# Designing an antibody against an Aeromonas HicB antitoxin

The target, from an Aeromonas HicB family antitoxin of a type II toxin-antitoxin system: MEIKLTMSKKDNGEYAVLFMGTEVISFGESVYKTDGDKIYEALVNMFAKGVEIGANAERKGLSGVSVTED

The starting antibody Fv: VH: EVQLVESGGDLVKPGGSLKLSCAASGFTISDYPMSWVRQTPDKRLEWVATIYPGGGNTYYPDTVKGRFTISRDNAKNTLYLQMSSLKSEDTAMYYCTRRIVFSLSSGFAKDYWGQGTSVTVSS VL: NIMMTQSPSSLAVSAGEKVTMNCKSSQSLSGSFSGLNYLAWYQQKPGQSPKLLIYWASSRASGVPDRFTGSGSGTDFTLTISSVQTEDLAVYYCHQRSINLRWTFGGGTKLEIK

The two are predicted to dock like this:
């Protein structure tokens, strides 16, 4: 299974980042032009890091992963 | 199998133009950020251009901005670098590269580089 | 612009010895939320294209032997080869791109085997 994030333009003119074909976030053209690629890169790294954490937890027999808010 | 094959490198005179190609196979080029990186004769690596998926925004360092244009043809699955106003300092091996990819099935983290195409700018 | 400075520019060691090389960036490469350090190390053997060794400062890329260890955070990073092999003859580059979408490479460290 390939973990893939893509960016595409929607019919309504918005841009979306998709995870395995499923929309994760969308934003308008103004946001896309200023920050869209930075958002895409941040999501790629965070999703990949989440997968790495999950894989490490599986190997160590740990149950669950929690997300904290600050 | 992912492959990147560059072509179009040549000997050109200062002020000349040249278009490099990078044929991609084993993946859809429009799904990933694609970049050109050059290696000068002193072995320094210099980033030259990037094109992003989606709307196709492009990024360049000041050293080539306004002279070089990265583009792609999705139907041909090919990346291009149009170079103009070439200078002797543009002499380098030009590599096409796809950014690091994360996968559960083929090794978690991997990048891909072509073999390079040589550009010499000389009188 | 983020500048990357590597040291030393070259070194020579005998096979089996430990090697350490350094990379310093002009700005922090640490994501304040993620804790990730967006620093990579590349290896380029003679006649070959660059190959990813380390990403996120300390994570080994696919197929990279355990003798390669990346460390450091913020602006100061280190690549260590615990027991150098003859096939490790290469130039090593540090690299960043995730902070400002612009790529920067260090000047390289050439490793020679006596």
């Amino acid at each position: 299974m390939e973990i893939k994030l893509t960016m595409s333009k929607k019919d309504n003119g918005e841009y979306a980042v998709l995870f395995m074909g499923t929309e994760v976030i969308s934003f308008g053209e103004s946001v896309y032009k200023t920050d869209g690629d930075k958002i895409y890169e941040a999501l790629v790294n965070m999703f990949a890091k989440g997968v790495e954490i999950g894989a490490n937890a599986e190997r160590k027999g740990l149950s669950g992963v929690s997300v904290t808010e600050d | 199998e992912v492959q990147l094959v560059e072509s179009g490198g040549d000997l050109v005179k200062p002020g000349g133009s040249l278009k490099l190609s990078c044929a991609a196979s084993g993946f859809t080029i429009s799904d990933y950020p694609m970049s050109w990186v050059r290696q000068t004769p002193d072995k320094r690596l210099e980033w030259v251009a990037t094109i992003y998926p989606g709307g196709g925004n492009t990024y360049y360092p000041d050293t080539v901005k306004g002279r070089f244009t990265i583009s792609r043809d999705n139907a041909k699955n090919t990346l291009y670098l149009q170079m103009s106003s070439l200078k002797s300092e543009d002499t380098a091996m030009y590599y096409c590269t796809r950014r690091i990819v994360f996968s559960l099935s083929s090794g978690f983290a991997k990048d891909y580089w072509g073999q390079g195409t040589s550009v010499t700018v000389s009188s | 612009n983020i500048m990357m400075t590597q040291s030393p520019s070259s070194l020579a060691v005998s096979a089996g010895e430990k090697v350490t090389m350094n990379c310093k960036s002009s700005q922090s490469l640490s994501g304040s939320f993620s804790g990730l350090n967006y620093l990579a190390w590349y290896q380029q053997k003679p006649g070959q294209s660059p190959k990813l060794l380390i990403y996120w400062a300390s994570s080994r890329a696919s197929g990279v032997p355990d003798r390669f260890t990346g460390s450091g955070s913020g602006t100061d990073f280190t690549l260590t080869i615990s027991s150098v092999q003859t096939e490790d003859l290469a130039v090593y580059y540090c690299h960043q791109r995730s902070i400002n979408l612009r790529w920067t490479f260090g000047g390289g460290t050439k490793l020679e085997i006596k």

Antibody residues carry the prefix H: (heavy) or L: (light), and target residues carry none. Numbering is sequential along each chain.

The site comprised the target's N-terminal stretch, M1 to M7, and a helical surface from Y32 to E52. CDR-H2 lay against Y32, D37, Y40 and E41, CDR-H3 reached M1 and the nonpolar V44, A48 and V51, and light-chain loops covered N45, M46 and K49.

All structures, and all gains or losses in binding, were computed rather than measured. Each round mutated the best design so far, called the template.

Round 1. The mutations were H:Y52D/L:Y55Q. In CDR-H2, H:Y52 lay against D37, Y40 and E41 and hydrogen-bonded to E41, while framework residue L:Y55 grazed E52. Predicted binding went down sharply, and the starting design remained the template. The variant could not be placed reliably on the target. Trading an aromatic ring for a carboxylate beside acidic residues was the likelier cause, although the mutations were not separated.

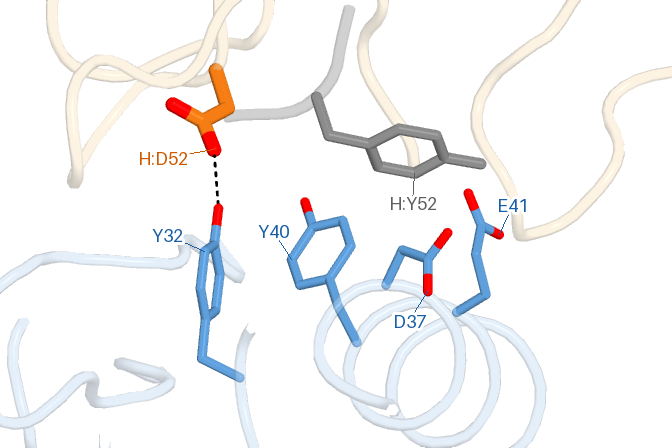
H:Y52D with target residues Y32, D37, Y40 and E41, showing the old side chain in gray, the new one in orange and the target in blue. Here and below, any dashes link polar atoms that lie close in one sampled model; the discussion ignores those that don't recur across predictions.

Round 2. H:G54L/L:F33I changed a CDR-H2 glycine whose backbone hydrogen-bonded to that of M7, and a CDR-L1 ring resting on M46. The pair seemed not to matter for predicted binding and was not kept. H:L54 touched M7, S8, Y15 and Y32, but the backbone bond disappeared, as did neighboring contacts with Y32 and Y40, and L:I33 left M46. New packing may have roughly paid for these losses.

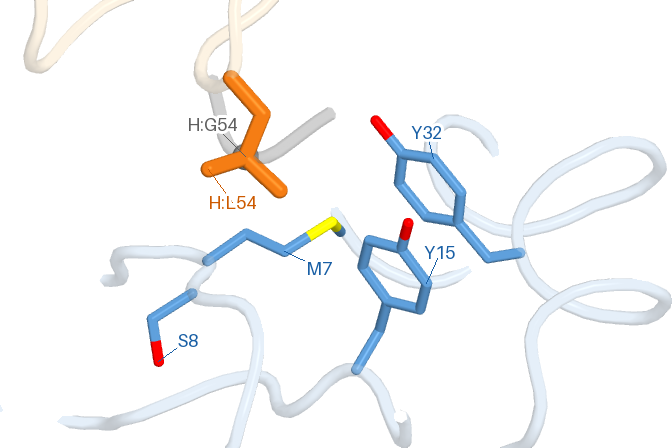
H:G54L with target residues M7, S8, Y15 and Y32.

Round 3. H:P53R/H:G55W replaced a CDR-H2 proline lying on Y40 and a glycine whose backbone bonded to Y32. They made computed binding much weaker and were discarded. H:R53 reached T6 and Y40, and H:W55 kept the backbone bond and leaned on Y32, which H:N57 no longer packed against. These contacts hardly explain so large a drop. Perhaps the loop needed proline or glycine for its shape.

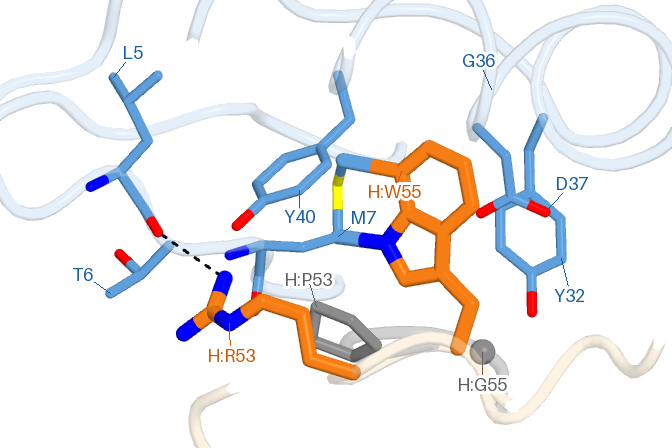
H:P53R/H:G55W with target residues L5, T6, M7, Y32, G36, D37 and Y40.

Round 4. H:S106P altered a CDR-H3 residue with no lasting target contact. The variant was expected to bind more tightly and became the template. The proline did not engage the target either, and H:F108 lost touch with V51, so contacts do not explain the gain. Proline restricts the backbone and may have favored the loop's bound shape.

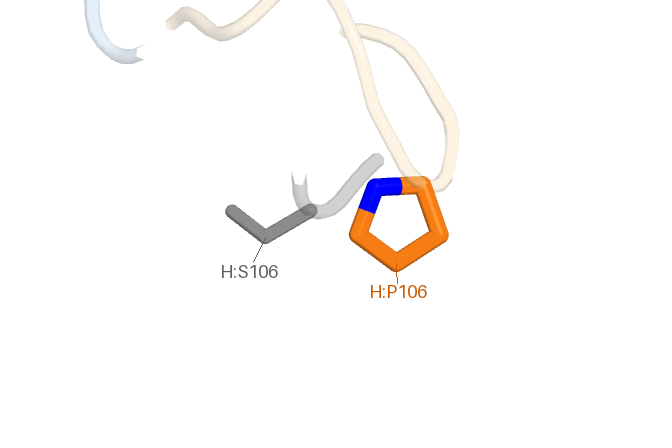
H:S106P, with the old binder laid onto the new pose and no target residue close enough to draw.

Round 5. H:D31Q removed the charge from a CDR-H1 residue that touched T6 and formed a salt bridge with K4. With it, the modelled binder gripped the target less well, so aspartate stayed. Glutamine still touched and hydrogen-bonded to K4 but left T6. A neutral hydrogen bond apparently could not replace the charge pair.

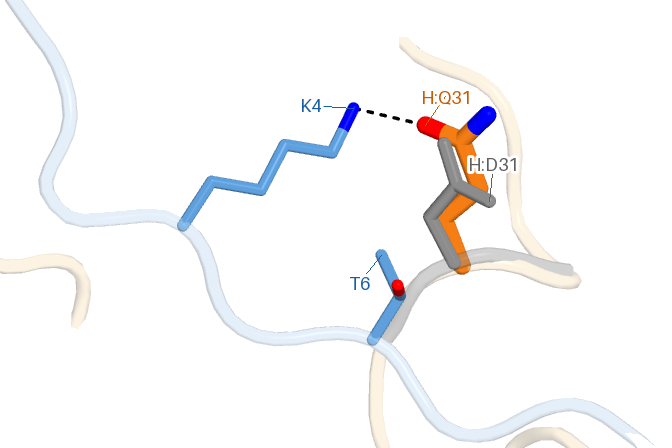
H:D31Q with target residues K4 and T6.

Round 6. H:Y52R/H:L104G replaced the tyrosine over D37, Y40 and E41, along with a CDR-H3 leucine that touched V51 and bonded backbone to backbone with M1. Predicted binding fell steeply, and the template stood. No dependable pose emerged. Arginine might seem suited to acidic neighbors, but losing the ring, the leucine side chain or both probably outweighed any attraction.

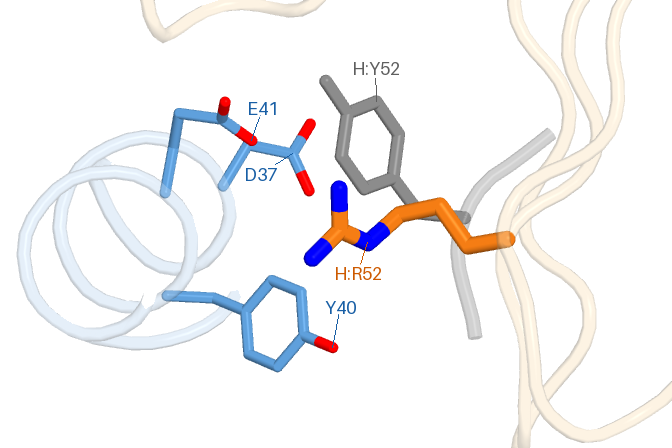
H:Y52R with target residues D37, Y40 and E41.

Round 7. H:Y59G/H:F108L changed a CDR-H2 tyrosine that touched and hydrogen-bonded to D37, and a CDR-H3 ring against I3, A48 and E52. The pair seemed to hurt computed binding badly and was dropped. Neither new residue held a contact, and H:N57 also lost its bond to D37, although new bonds formed elsewhere to Y32 and E2. Releasing D37 was a plausible cause, but this round could not divide the blame.

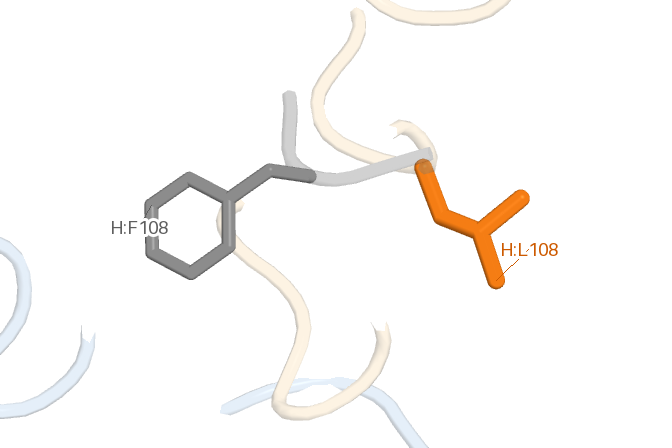
H:F108L, with the old binder laid onto the new pose and no target residue within drawing range.

Round 8. H:Y59F removed only the hydroxyl from the tyrosine bonded to D37. This made predicted binding far weaker, and tyrosine was retained. The variant's placement was too uncertain to read contacts from. Since phenylalanine keeps the ring, the hydroxyl's bond to the D37 carboxylate was probably an important anchor.

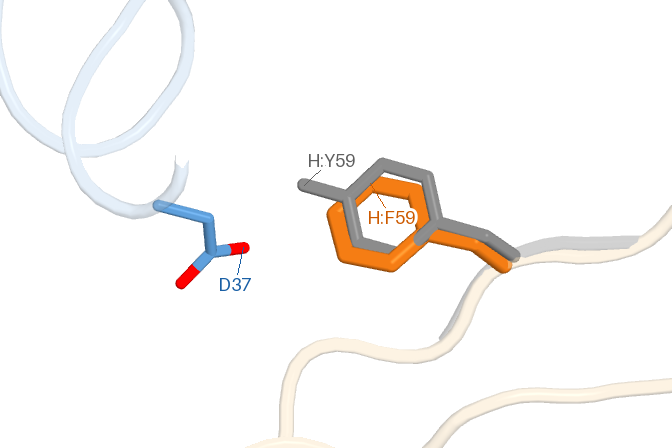
H:Y59F with target residue D37, the variant laid onto the earlier design's pose.

Round 9. H:V101A/L:Y38F trimmed a CDR-H3 valine touching E2 and a CDR-L1 tyrosine lying on N45. The variant was expected to bind about as well as the template, which stayed. H:A101 only brushed E2, while L:F38 still lay on N45. Elsewhere H:R98 gained a salt bridge to E2 and L:W56 lost its packing against N45. This hydroxyl, unlike that of H:Y59, appeared dispensable.

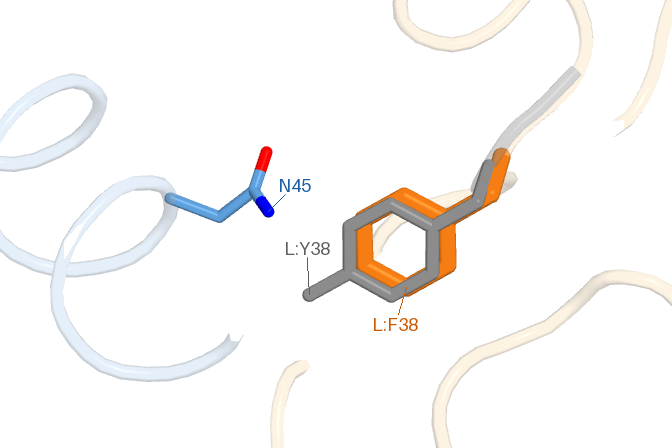
L:Y38F with target residue N45.

Round 10. H:G54L/H:F102L changed the glycine bonded to M7 and a CDR-H3 phenylalanine that sat against I3, V44 and A48, its backbone paired with that of I3. The modelled grip became much worse, and neither mutation was kept. H:L102 preserved the backbone bond but lost V44, while H:L54 made the same trade as in round 2. Because H:G54L had been tolerated there, suspicion fell on the smaller side chain at H:102, or on the combination.

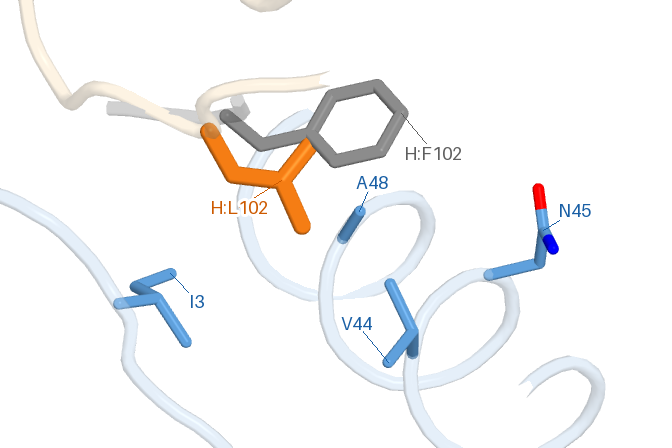
H:F102L with target residues I3, V44, N45 and A48.

Round 11. H:R99M/H:F102L again replaced the ring on I3, V44 and A48, now with a change to a CDR-H3 arginine that, in this template, only skimmed Y40, E41 and V44. Predicted binding went down, leaving the template unchanged. H:M99 made no stable contact, and H:L102 kept its backbone bond but no longer packed against I3. In both rounds leucine seemed unable to span the whole nonpolar patch, though the missing positive charge may also have mattered here.

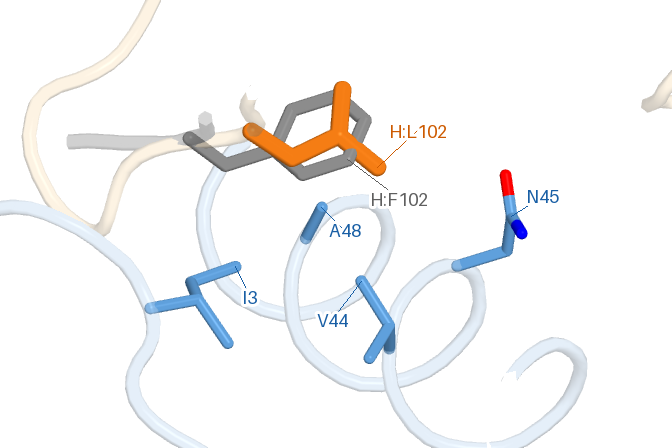
H:F102L beside target residues I3, V44, N45 and A48.

Round 12. L:L36G removed a CDR-L1 side chain resting on N45 and K49. It seemed to matter little for computed binding and was not adopted. Glycine lost those contacts, CDR-H3 packing shifted, and L:S59 gained a hydrogen bond to E52. Either the leucine contributed little or the rearrangement compensated.

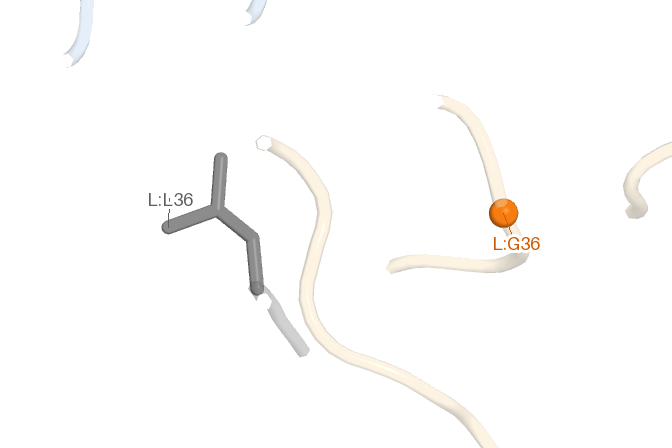
L:L36G, with the old binder laid onto the new pose and no target residue near enough to show.

Round 13. L:L36T put a small polar residue in place of the same leucine on N45 and K49. It made predicted binding essentially no different, so leucine remained. Threonine just grazed K49, and L:S59 again bonded to E52. Together with glycine, this suggested a tolerant position.

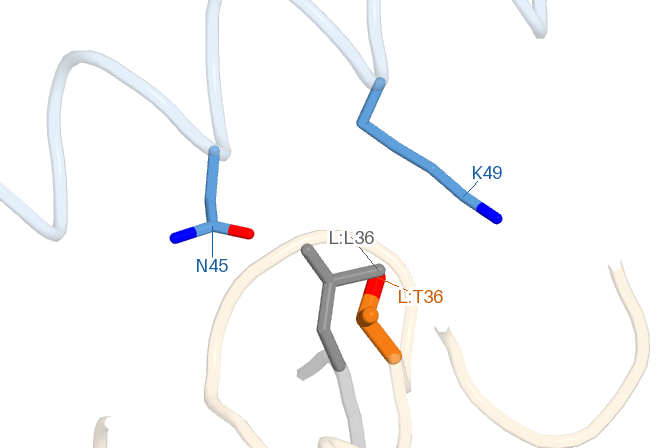
L:L36T with target residues N45 and K49.

Round 14. H:Y52E changed only the tyrosine lying across D37, Y40 and E41. The variant was expected to bind far less tightly than the template and was rejected. As with aspartate and arginine, no trustworthy pose was found. Here the loss belonged to H:52 alone. The missing ring was the likely common cause, perhaps aggravated by repulsion from D37 and E41.

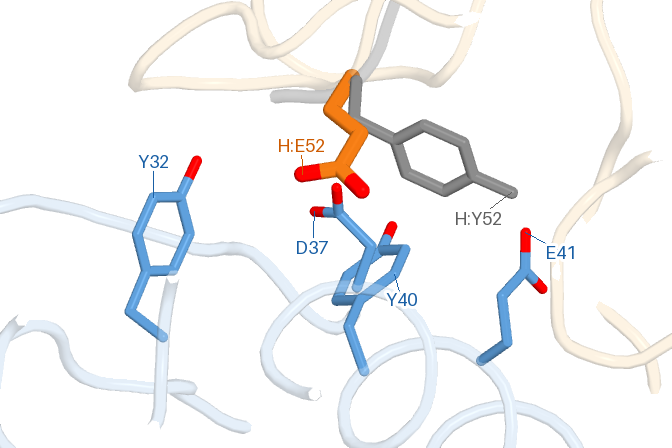
H:Y52E with target residues Y32, D37, Y40 and E41, the variant laid onto the earlier design's pose.

Round 15. H:Y52F/H:S103I removed the hydroxyl bonded to E41 and enlarged a CDR-H3 serine that lightly touched M1, E2 and I3. The modelled binder gripped the target about the same, and the template stood. H:F52 lost the hydrogen bond but still covered D37, Y40 and E41, while H:I103 leaned on E2. Unless isoleucine masked a loss, H:52 depended mainly on its ring.

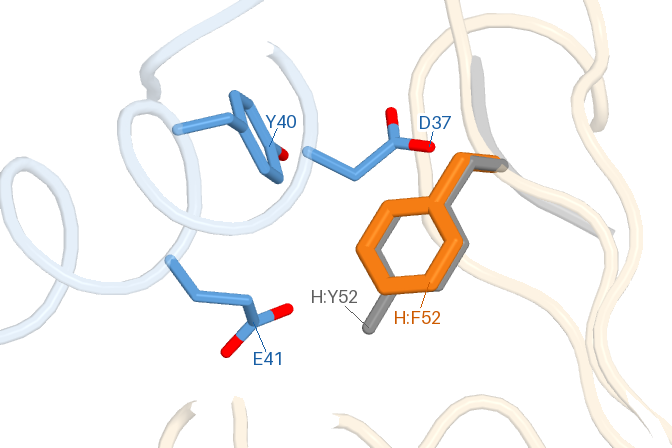
H:Y52F with target residues D37, Y40 and E41.

Round 16. H:L104F/L:R97L changed the leucine that touched V51 and bonded to the M1 backbone, plus a CDR-L3 arginine with no persistent contact. Predicted binding went up, and both mutations entered the template. H:F104 kept the backbone bond and spread across M1, E2, I3, F19, M20 and V51, while H:F108 came off the target. L:L97 only brushed E41. The larger ring probably filled this mostly nonpolar patch better, although neither mutation was tested alone.

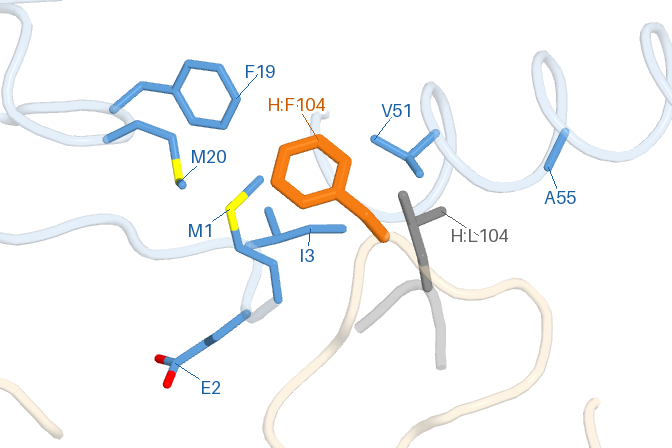
H:L104F with target residues M1, E2, I3, F19, M20, V51 and A55.

Round 17. H:F108Y/L:F33S replaced a CDR-H3 phenylalanine now free of the target and a CDR-L1 phenylalanine that only grazed M46. The pair seemed to help predicted binding and was kept. Neither new residue settled against the target, so the contacts offer no explanation. More polar side chains may have suited positions left outside the interface.

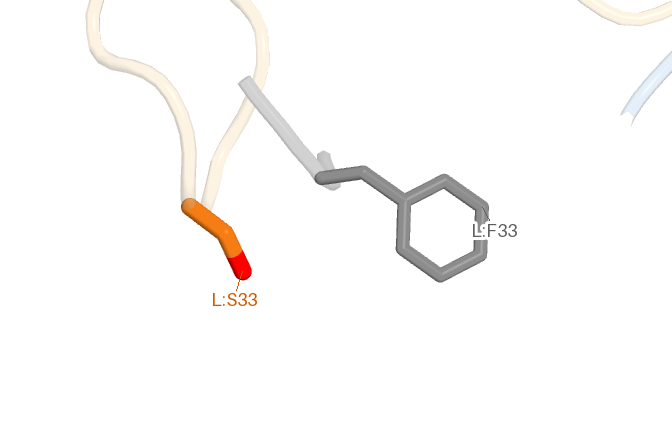
L:F33S, with the old binder laid onto the new pose and no target residue close enough to draw.

The best design carried H:L104F/H:S106P/H:F108Y/L:F33S/L:R97L. It had a confidently modelled interface and was predicted to bind far better than the starting antibody.

Its sequence: VH: EVQLVESGGDLVKPGGSLKLSCAASGFTISDYPMSWVRQTPDKRLEWVATIYPGGGNTYYPDTVKGRFTISRDNAKNTLYLQMSSLKSEDTAMYYCTRRIVFSFSPGYAKDYWGQGTSVTVSS VL: NIMMTQSPSSLAVSAGEKVTMNCKSSQSLSGSSSGLNYLAWYQQKPGQSPKLLIYWASSRASGVPDRFTGSGSGTDFTLTISSVQTEDLAVYYCHQLSINLRWTFGGGTKLEIK

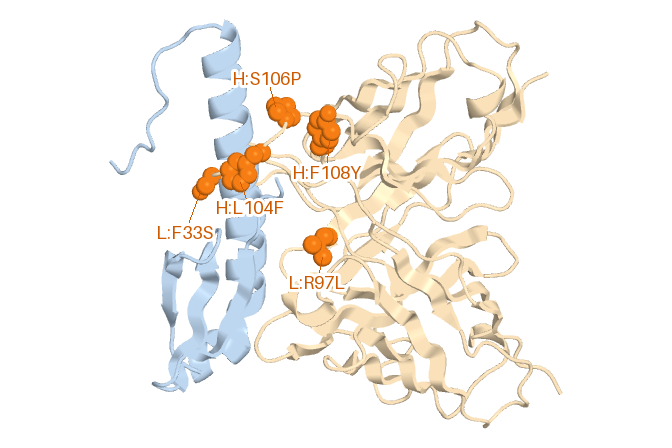
The final complex, with the target in pale blue, the binder in pale orange and side chains that differ from the start as orange spheres.

Against D37, Y40 and E41, the predictions favored an aromatic ring at H:52 and a tyrosine, hydroxyl included, at H:59. Opposite K4 they favored a negative charge at H:31. On the nonpolar surface formed by I3, F19, M20, V44, A48 and V51, they favored designs with phenylalanine at H:102 and H:104, whose backbones also bonded to the target's N-terminal stretch, though this evidence came from paired mutations. Proline at H:106 helped without a direct contact, while L:36 tolerated small side chains and L:38 did not seem to need its hydroxyl.

The predictions argued against charged residues at H:52, loss of the H:59 hydroxyl and a neutral amide at H:31. They also disfavored bulky replacements at H:53 and H:55 together and, probably, a smaller side chain at H:102.